# Side-chain replacements in a minibinder against Lsha_0878

The target is the UPF0250 protein Lsha_0878 from Legionellaceae.

Target sequence: MTQTTLIEFPCDFPVKIIGTNSDAFFNDIKAIIDKHFPDFNYENLSQKPSEKNNYLAITATVPVNSKEMLDSFYRDLTKNPDVKMVL

Starting binder sequence: MESLEELAKKLKEAKSEKEAYKVMRKILIKIEKILKKNDKAEFAGPVEGYADHHALYFSEERKENLIKAVEFLKKEGLIN

A model of the two together, with the target as the first chain:
Amino acid sequence: MTQTTLIEFPCDFPVKIIGTNSDAFFNDIKAIIDKHFPDFNYENLSQKPSEKNNYLAITATVPVNSKEMLDSFYRDLTKNPDVKMVL
Amino acid sequence: MESLEELAKKLKEAKSEKEAYKVMRKILIKIEKILKKNDKAEFAGPVEGYADHHALYFSEERKENLIKAVEFLKKEGLIN
Repeated sequence: MTQTTLIEFPCDFPVKIIGTNSDAFFNDIKAIIDKHFPDFNYENLSQKPSEKNNYLAITATVPVNSKEMLDSFYRDLTKNPDVKMVL
Repeated sequence: MESLEELAKKLKEAKSEKEAYKVMRKILIKIEKILKKNDKAEFAGPVEGYADHHALYFSEERKENLIKAVEFLKKEGLIN
């Protein structure tokens, strides 16, 4: 059976990351973004703390040229222990 | 109404990106609602438009991420 991808590259892909609301979490996410997208425009990063401030949702809209680039980014995000979800 | 556990099983069994897309979209929408209801950091903007965009991306790692997300919610006592 022929495999097809539903996503077309290049594209701007919004990745949502949820973790504990801490400087460590934010700095870890920033470091991972900088590693994978060294020219990332931080106007494309948004964040929203939960109402009680225990959790932080980060949305990074990243410029991806390939499925492999996106897979690599998700892998690094997922292995970080401060990350609760990568959506 | 399908549960997140039923959807996670369907995602594990999906045989094409088209099948996975439909299931992933439903999973993303349900996760967003659970996160909002339980003060776990909600997303800005319409969840359904966002879910449509995210479900276009399929990989085995993405599949495992969503399954892990469902397991996390279960461990937190947030799904029935």

All structures and outcomes described here are computed predictions, not measurements.

1. The first variant changes binder Leu28 to Met. The leucine, in helix 2, rests against the target's C-terminal Leu87. Predicted binding parallels that of the starting design, which remains the incumbent, or best design so far. Methionine only grazes Leu87, suggesting that close packing from this position is not essential.

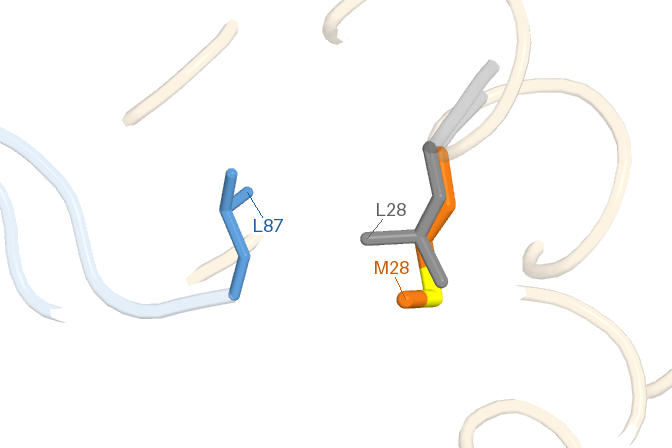
Leu28 to Met beside target Leu87, with the old side chain in gray, the new one in orange and the target in blue. Here and below, any dashes link polar atoms that lie close in one sampled model; only those that persist from model to model count as bonds in the text.

2. Binder Arg62, in helix 4, hydrogen-bonds to the backbone of target Leu87. Changing Arg62 to Gln makes predicted binding about the same, and the incumbent stays. Glutamine gives up that bond and lies against target Tyr74. Neither the positive charge nor the bond appears indispensable.

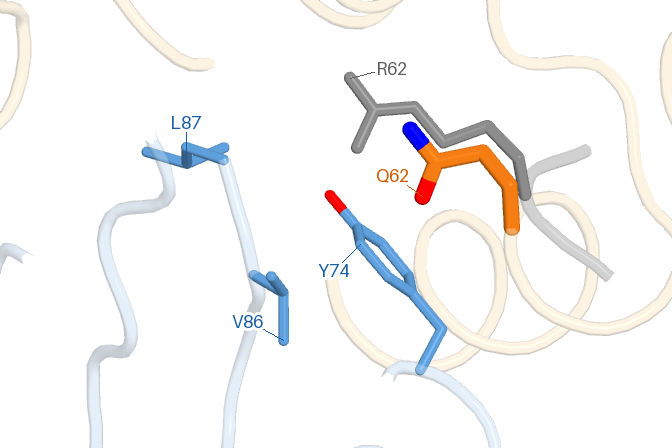
Arg62 to Gln, with target Tyr74, Val86 and Leu87.

3. Consider Ala41 to Val with Glu42 to Leu, in the binder loop after helix 2. The alanine touches target Ile18 and Ala57, and the glutamate forms a salt bridge with target Lys48. Predicted affinity is neither clearly raised nor lowered, so the incumbent stands. The two positions trade partners: Val41 meets Lys48, while Leu42 covers Ile18 and Ala57. The loop seems able to rearrange, with nonpolar contact perhaps offsetting the lost ion pair.

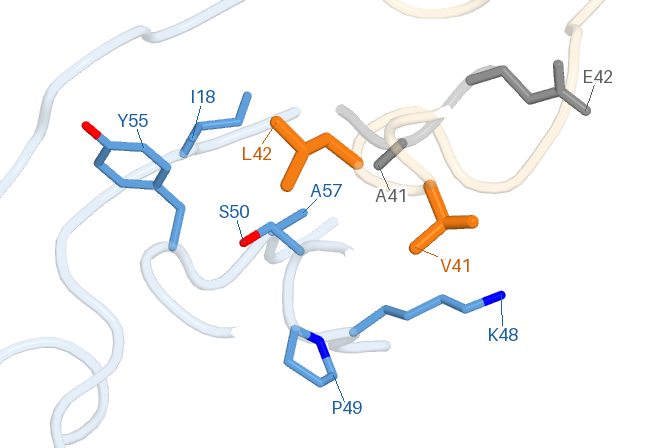
Ala41 to Val and Glu42 to Leu near target Ile18, Lys48 and Ala57, with the old binder laid onto the new pose.

4. Binder Asn65, in helix 4, touches and hydrogen-bonds to target Thr78. Following Asn65 to Ser, predicted binding is enhanced, and this variant becomes the incumbent. Serine sits against target Val86, while binder Glu61 and Glu64 gain contact with target Asp71 and Thr78, respectively. A smaller side chain probably lets the helix settle closer to the target.

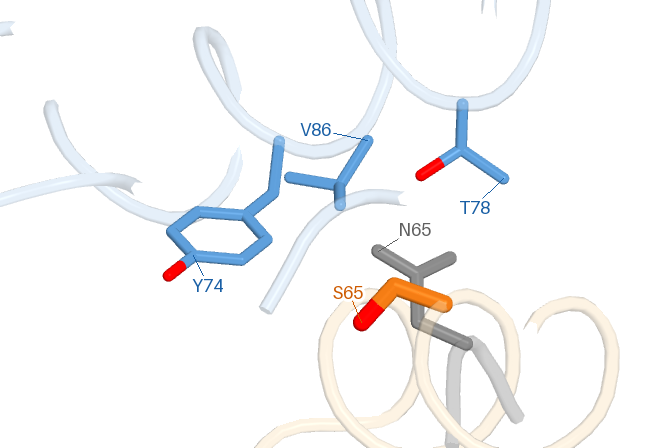
Asn65 to Ser, with target Tyr74, Thr78 and Val86.

5. The next replacement is Ser65 to Glu, at the binder residue now touching target Val86. Predicted affinity after this change is reduced, and serine is retained. Glutamate reaches Val86 and restores a hydrogen bond to target Thr78, but binder Lys68 loses contact with that threonine. The bond apparently does not pay for fitting a longer, charged side chain here.

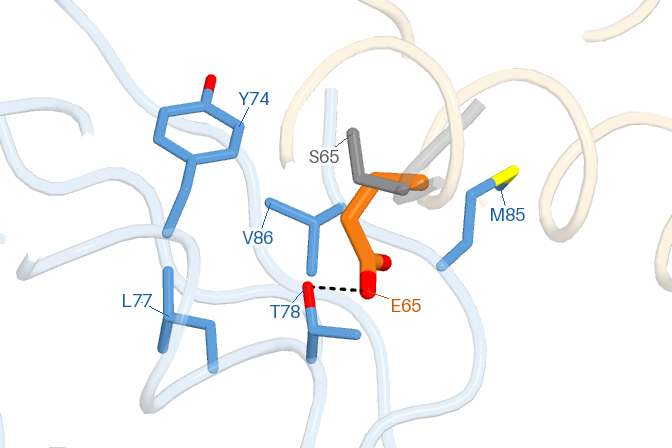
Ser65 to Glu, with target Tyr74, Thr78 and Val86.

6. Binder Ala69, one helical turn further along, lies against target Met85. The Ala69 to Ile variant is predicted to underperform the incumbent and is set aside. Isoleucine still touches Met85, but binder Leu28 and Ile31 both lose target Leu87. The branched side chain may be too bulky for this spot, disturbing the packing around the target's C-terminus.

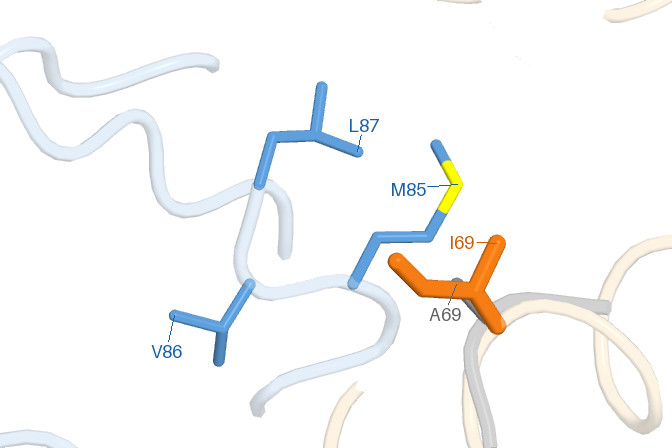
Ala69 to Ile, with target Met85, Val86 and Leu87.

7. Binder Tyr57, in the loop after helix 3, nestles among target Phe13, Leu70, Asp71 and Tyr74. It also hydrogen-bonds to the Asp71 side chain and to the backbone of Leu70 and Asp71. Changing Tyr57 to Lys makes predicted binding weaker, so tyrosine stays. Lysine loses all these contacts and merely brushes target Thr5. A flexible, charged chain is probably a poor substitute for a ring that fills a largely nonpolar site and carries a hydroxyl for its polar groups.

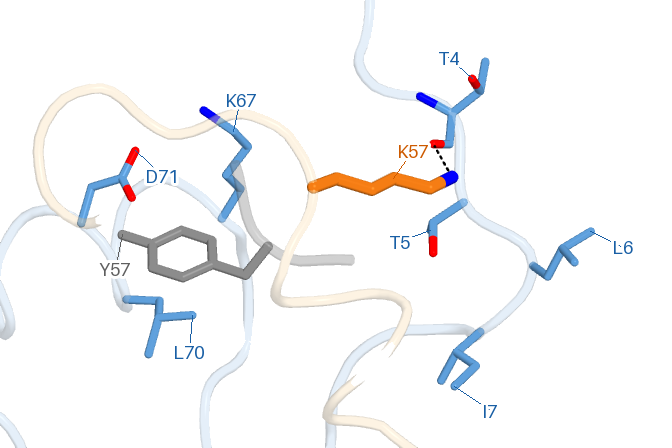
Tyr57 to Lys, with target Thr5, Leu70 and Asp71.

8. Consider Lys68 to Glu with Glu76 to Phe, both in binder helix 4. The lysine contacts target Thr78 and hydrogen-bonds to its backbone, whereas Glu76 only skims target Tyr55. Relative to the incumbent, predicted affinity is lowered, and neither replacement is kept. Phe76 gains packing against Tyr55, but Glu68 hardly reaches Thr78 and cannot donate a side-chain hydrogen bond to a backbone carbonyl. That loss is a plausible cause, although the two effects are not separated.

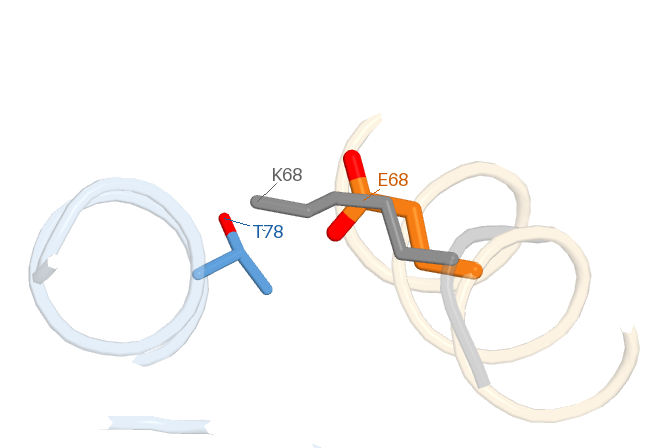
Lys68 to Glu beside target Thr78.

9. This variant combines Lys40 to Ile, in the loop after binder helix 2, with His54 to Asn, in helix 3. The lysine makes only glancing contact with target Ser50 and Tyr55. The histidine touches target Phe13 and Pro14 and hydrogen-bonds to the Pro14 backbone. Following both replacements, predicted binding is enhanced, and the pair enters the incumbent. Ile40 packs against Tyr55, and Asn54 keeps the Phe13 contact and the Pro14 bond. The backbones of binder Asn38, Asp39 and Glu42 gain hydrogen bonds to target Asn53, Ser50 and Lys16, respectively. A better-seated loop could explain the gain, but neither replacement can be credited alone.

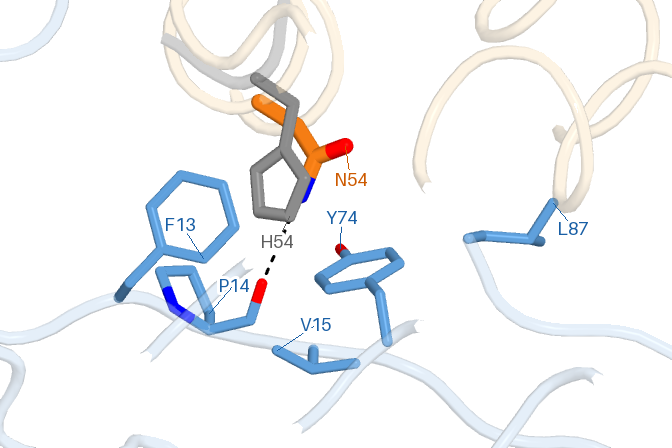
His54 to Asn, with target Phe13, Pro14 and Leu87.

10. Next, Ala41 to Phe is paired with Arg62 to Gln. In the incumbent, binder Ala41 scarcely meets target Lys16 and Ala57, while Arg62 touches and hydrogen-bonds to target Tyr74. Predicted affinity after these replacements is essentially unchanged, and neither is adopted. Phe41 spreads over target Ile18, Lys48 to Ser50 and Tyr55 to Ala57, and Gln62 stays against Tyr74. Binder Asn38 and Asp39 lose their recently gained backbone bonds, which may offset the broader packing.

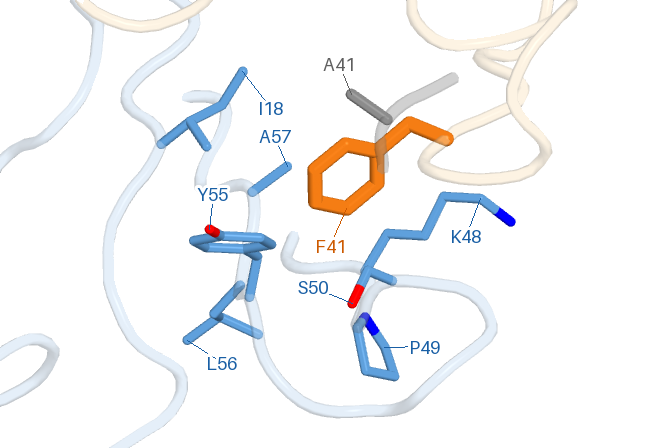
Ala41 to Phe, with target Ile18, Lys48, Tyr55 and Ala57.

11. Tyr57 to Leu is combined with Ser59 to Glu in the same binder loop. The tyrosine occupies its site among target Phe13, Leu70 and Tyr74, and both original residues hydrogen-bond to target Asp71. This variant's predicted binding falls below the incumbent's, and it is dropped. Leucine retains Phe13 and Leu70 but loses Tyr74 and the hydrogen bonds. Glu59 forms a salt bridge with target Lys67, yet also sits near the negative Asp71. Lost bonding and charge repulsion could both contribute.

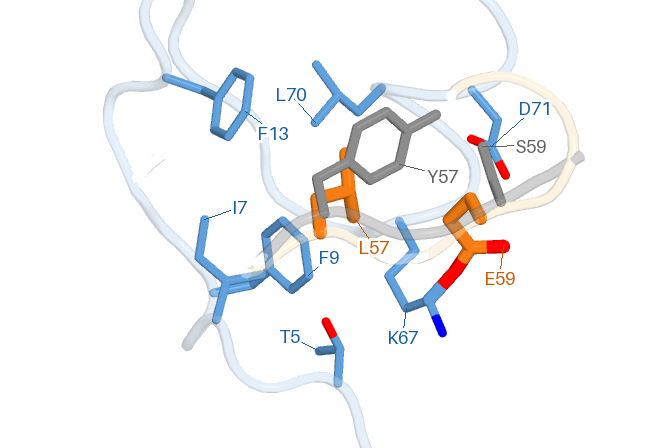
Tyr57 to Leu and Ser59 to Glu, with target Phe13, Lys67, Leu70 and Asp71.

12. Tyr57 to Leu is now paired with Glu76 to Asp. Binder Tyr57 has the contacts just described, and Glu76 hydrogen-bonds to target Tyr55. The pair makes predicted binding weaker, leaving the incumbent in place. Asp76 preserves the Tyr55 bond, while Leu57 shifts to target Phe9, Lys67 and Leu70 and makes no hydrogen bonds. Leucine is not tested alone, but the declines with both leucine and lysine point to a need for tyrosine's ring and hydroxyl.

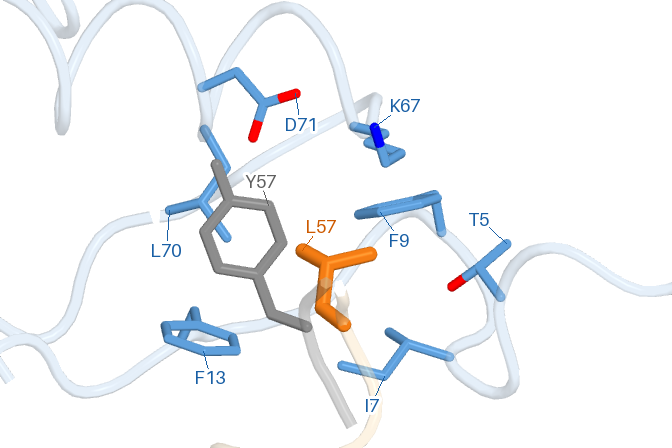
Tyr57 to Leu, with target Phe9, Phe13, Lys67, Leu70 and Asp71.

13. Consider Phe58 to Tyr, at a binder loop residue whose backbone hydrogen-bonds to target Thr5. Predicted affinity is about level with the incumbent's, and phenylalanine is retained. Tyr58 makes only marginal contact with target Lys67, and the Thr5 bond is no longer seen. The added hydroxyl appears to find no useful partner.

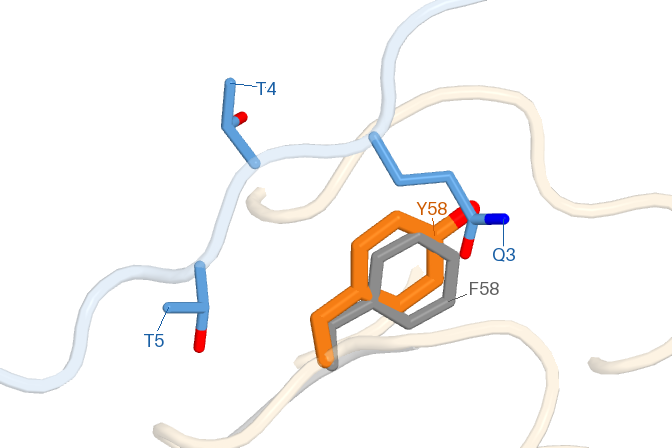
Phe58 to Tyr, with target Gln3, Thr4 and Thr5.

14. Binder Arg62 still touches and hydrogen-bonds to target Tyr74. Following Arg62 to Tyr, predicted binding is enhanced, giving a new incumbent. The tyrosine packs against both Tyr74 and target Leu87 and hydrogen-bonds to the Leu87 backbone. Arginine made such a bond in the starting design, and glutamine gave it up without clear cost. The advantage therefore probably comes from a rigid ring spanning both residues while also supplying the bond.

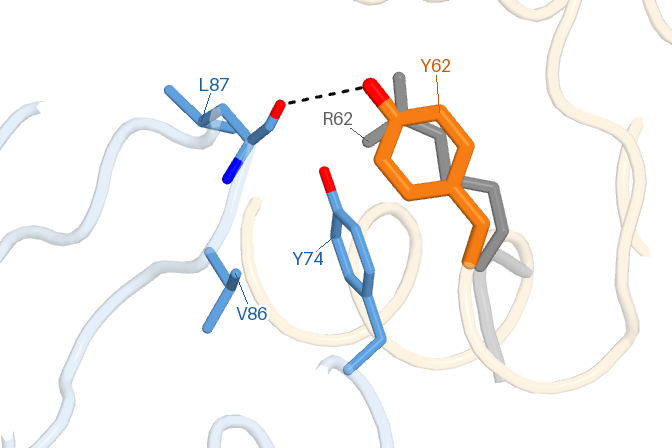
Arg62 to Tyr, with target Tyr74, Val86 and Leu87.

15. The replacement Asp39 to Glu lengthens a binder loop residue that forms a salt bridge with target Lys48 and touches target Lys52. Predicted affinity afterward is about the same, and aspartate stays. Glutamate pairs with Lys52 instead, and its backbone hydrogen-bonds to target Asn53. Either acid seems able to find a partner on this lysine-bearing surface.

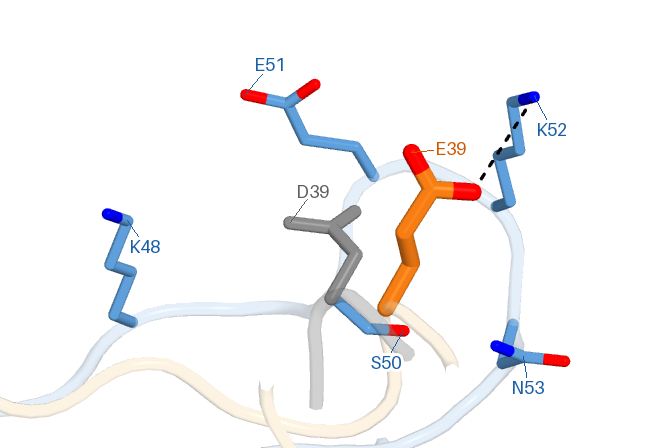
Asp39 to Glu, with target Lys48, Lys52 and Asn53.

16. Ile40 to Asn accompanies Glu61 to Arg. Binder Ile40 rests on target Tyr55, while Glu61, in helix 4, forms a salt bridge with target Arg75 and lies close to target Asp71. The variant is predicted to underperform the incumbent and is not carried forward. Asn40 leaves Tyr55 to hydrogen-bond with target Glu51, and the surrounding loop loses several polar contacts. Arg61 touches Asp71 and Arg75 without a salt bridge to either. The loop change, the charge reversal or both may be responsible.

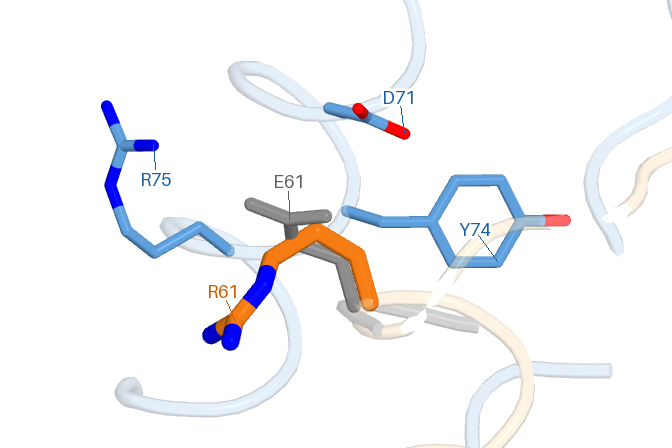
Glu61 to Arg, with target Asp71, Tyr74 and Arg75.

17. In the incumbent, binder Ser65 hydrogen-bonds to the backbone of target Val86. Changing Ser65 to Ala makes no clear difference to predicted binding, and serine is kept. Alanine cannot form that bond and only lightly contacts target Tyr74, Thr78 and Val86. Small size thus appears to matter more here than the hydroxyl.

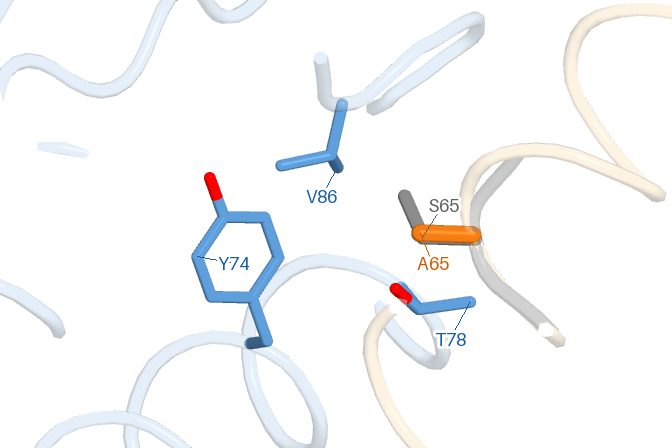
Ser65 to Ala, with target Tyr74, Thr78 and Val86.

18. Consider Ser65 to Gln, again at the binder residue bonded to the backbone of target Val86. Relative to the incumbent, predicted affinity is lowered, so serine remains. Glutamine packs against target Thr78 and Val86, but binder Leu66 loses target Leu87 and binder Lys68 loses Thr78. Because neutral glutamine shows a decline as glutamate did, crowding is a likelier explanation than charge.

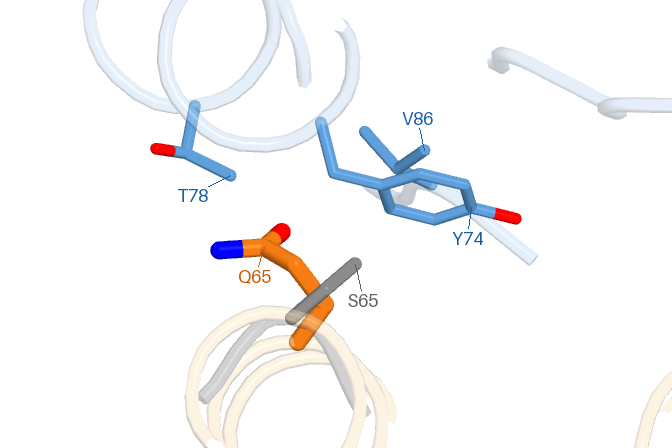
Ser65 to Gln, with target Tyr74, Thr78 and Val86.

19. Leu35 to Trp, in binder helix 2, is combined with Tyr50 to Met, in helix 3. The leucine touches target Met85. The tyrosine lies against target Pro14, Lys16 and Leu87 and hydrogen-bonds to the backbone of each. Following these replacements, predicted binding is greatly reduced, and both are discarded. Trp35 finds no stable contact with the target, and Met50 keeps Pro14 and Lys16 but loses Leu87 and the hydrogen bonds. The missing hydroxyl and a poorly accommodated tryptophan are both plausible causes, and their shares are unknown.

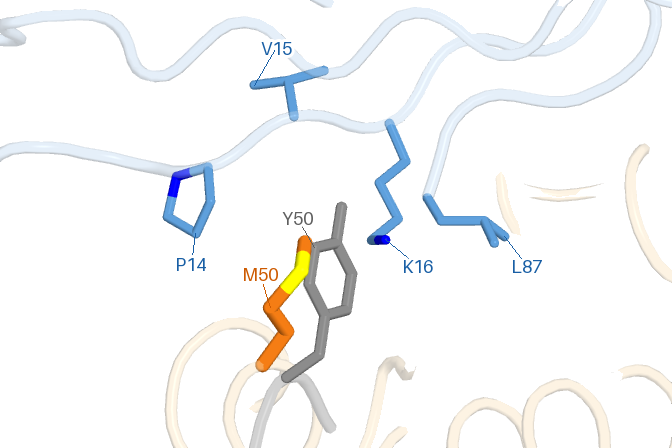
Tyr50 to Met, with target Pro14, Val15, Lys16 and Leu87.

The best design overall is variant 14, which carries Lys40 to Ile, His54 to Asn, Arg62 to Tyr and Asn65 to Ser. Its predicted binding is far better than that of the starting design, and its interface is modelled with confidence.

Final binder sequence: MESLEELAKKLKEAKSEKEAYKVMRKILIKIEKILKKNDIAEFAGPVEGYADHNALYFSEEYKESLIKAVEFLKKEGLIN

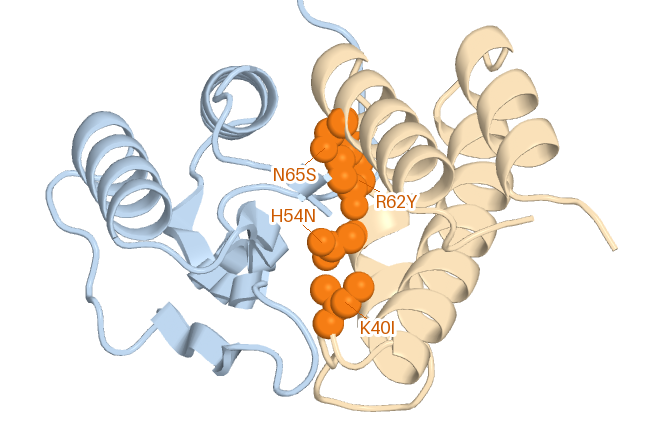
The final complex, with the target in pale blue, the binder in pale orange and the side chains that differ from the start as orange spheres.

Against this target, the predictions favor tyrosines that both pack and hydrogen-bond. Binder Tyr57 fills the site formed by target Phe13, Leu70, Asp71 and Tyr74, and binder Tyr62 spans target Tyr74 and Leu87. Binder Tyr50 bonds to the target backbone at Pro14, Lys16 and Leu87, although its importance is inferred from a paired replacement. Where helix 4 passes target Met85 and Val86, the predictions favor small residues: serine or alanine at binder position 65, and alanine at 69.

They also favor Ile40, against target Tyr55, together with Asn54, at target Phe13 and Pro14. With less certainty, they support keeping binder Leu35 on target Met85, Glu61 opposite target Arg75, and Lys68 at target Thr78. Binder positions 28, 39, 41, 42 and 58 tolerate the replacements tried, without predicted gain. The changes to avoid are added bulk at 65 or 69, loss of the tyrosine at 57, and the combination of tryptophan at 35 with methionine at 50.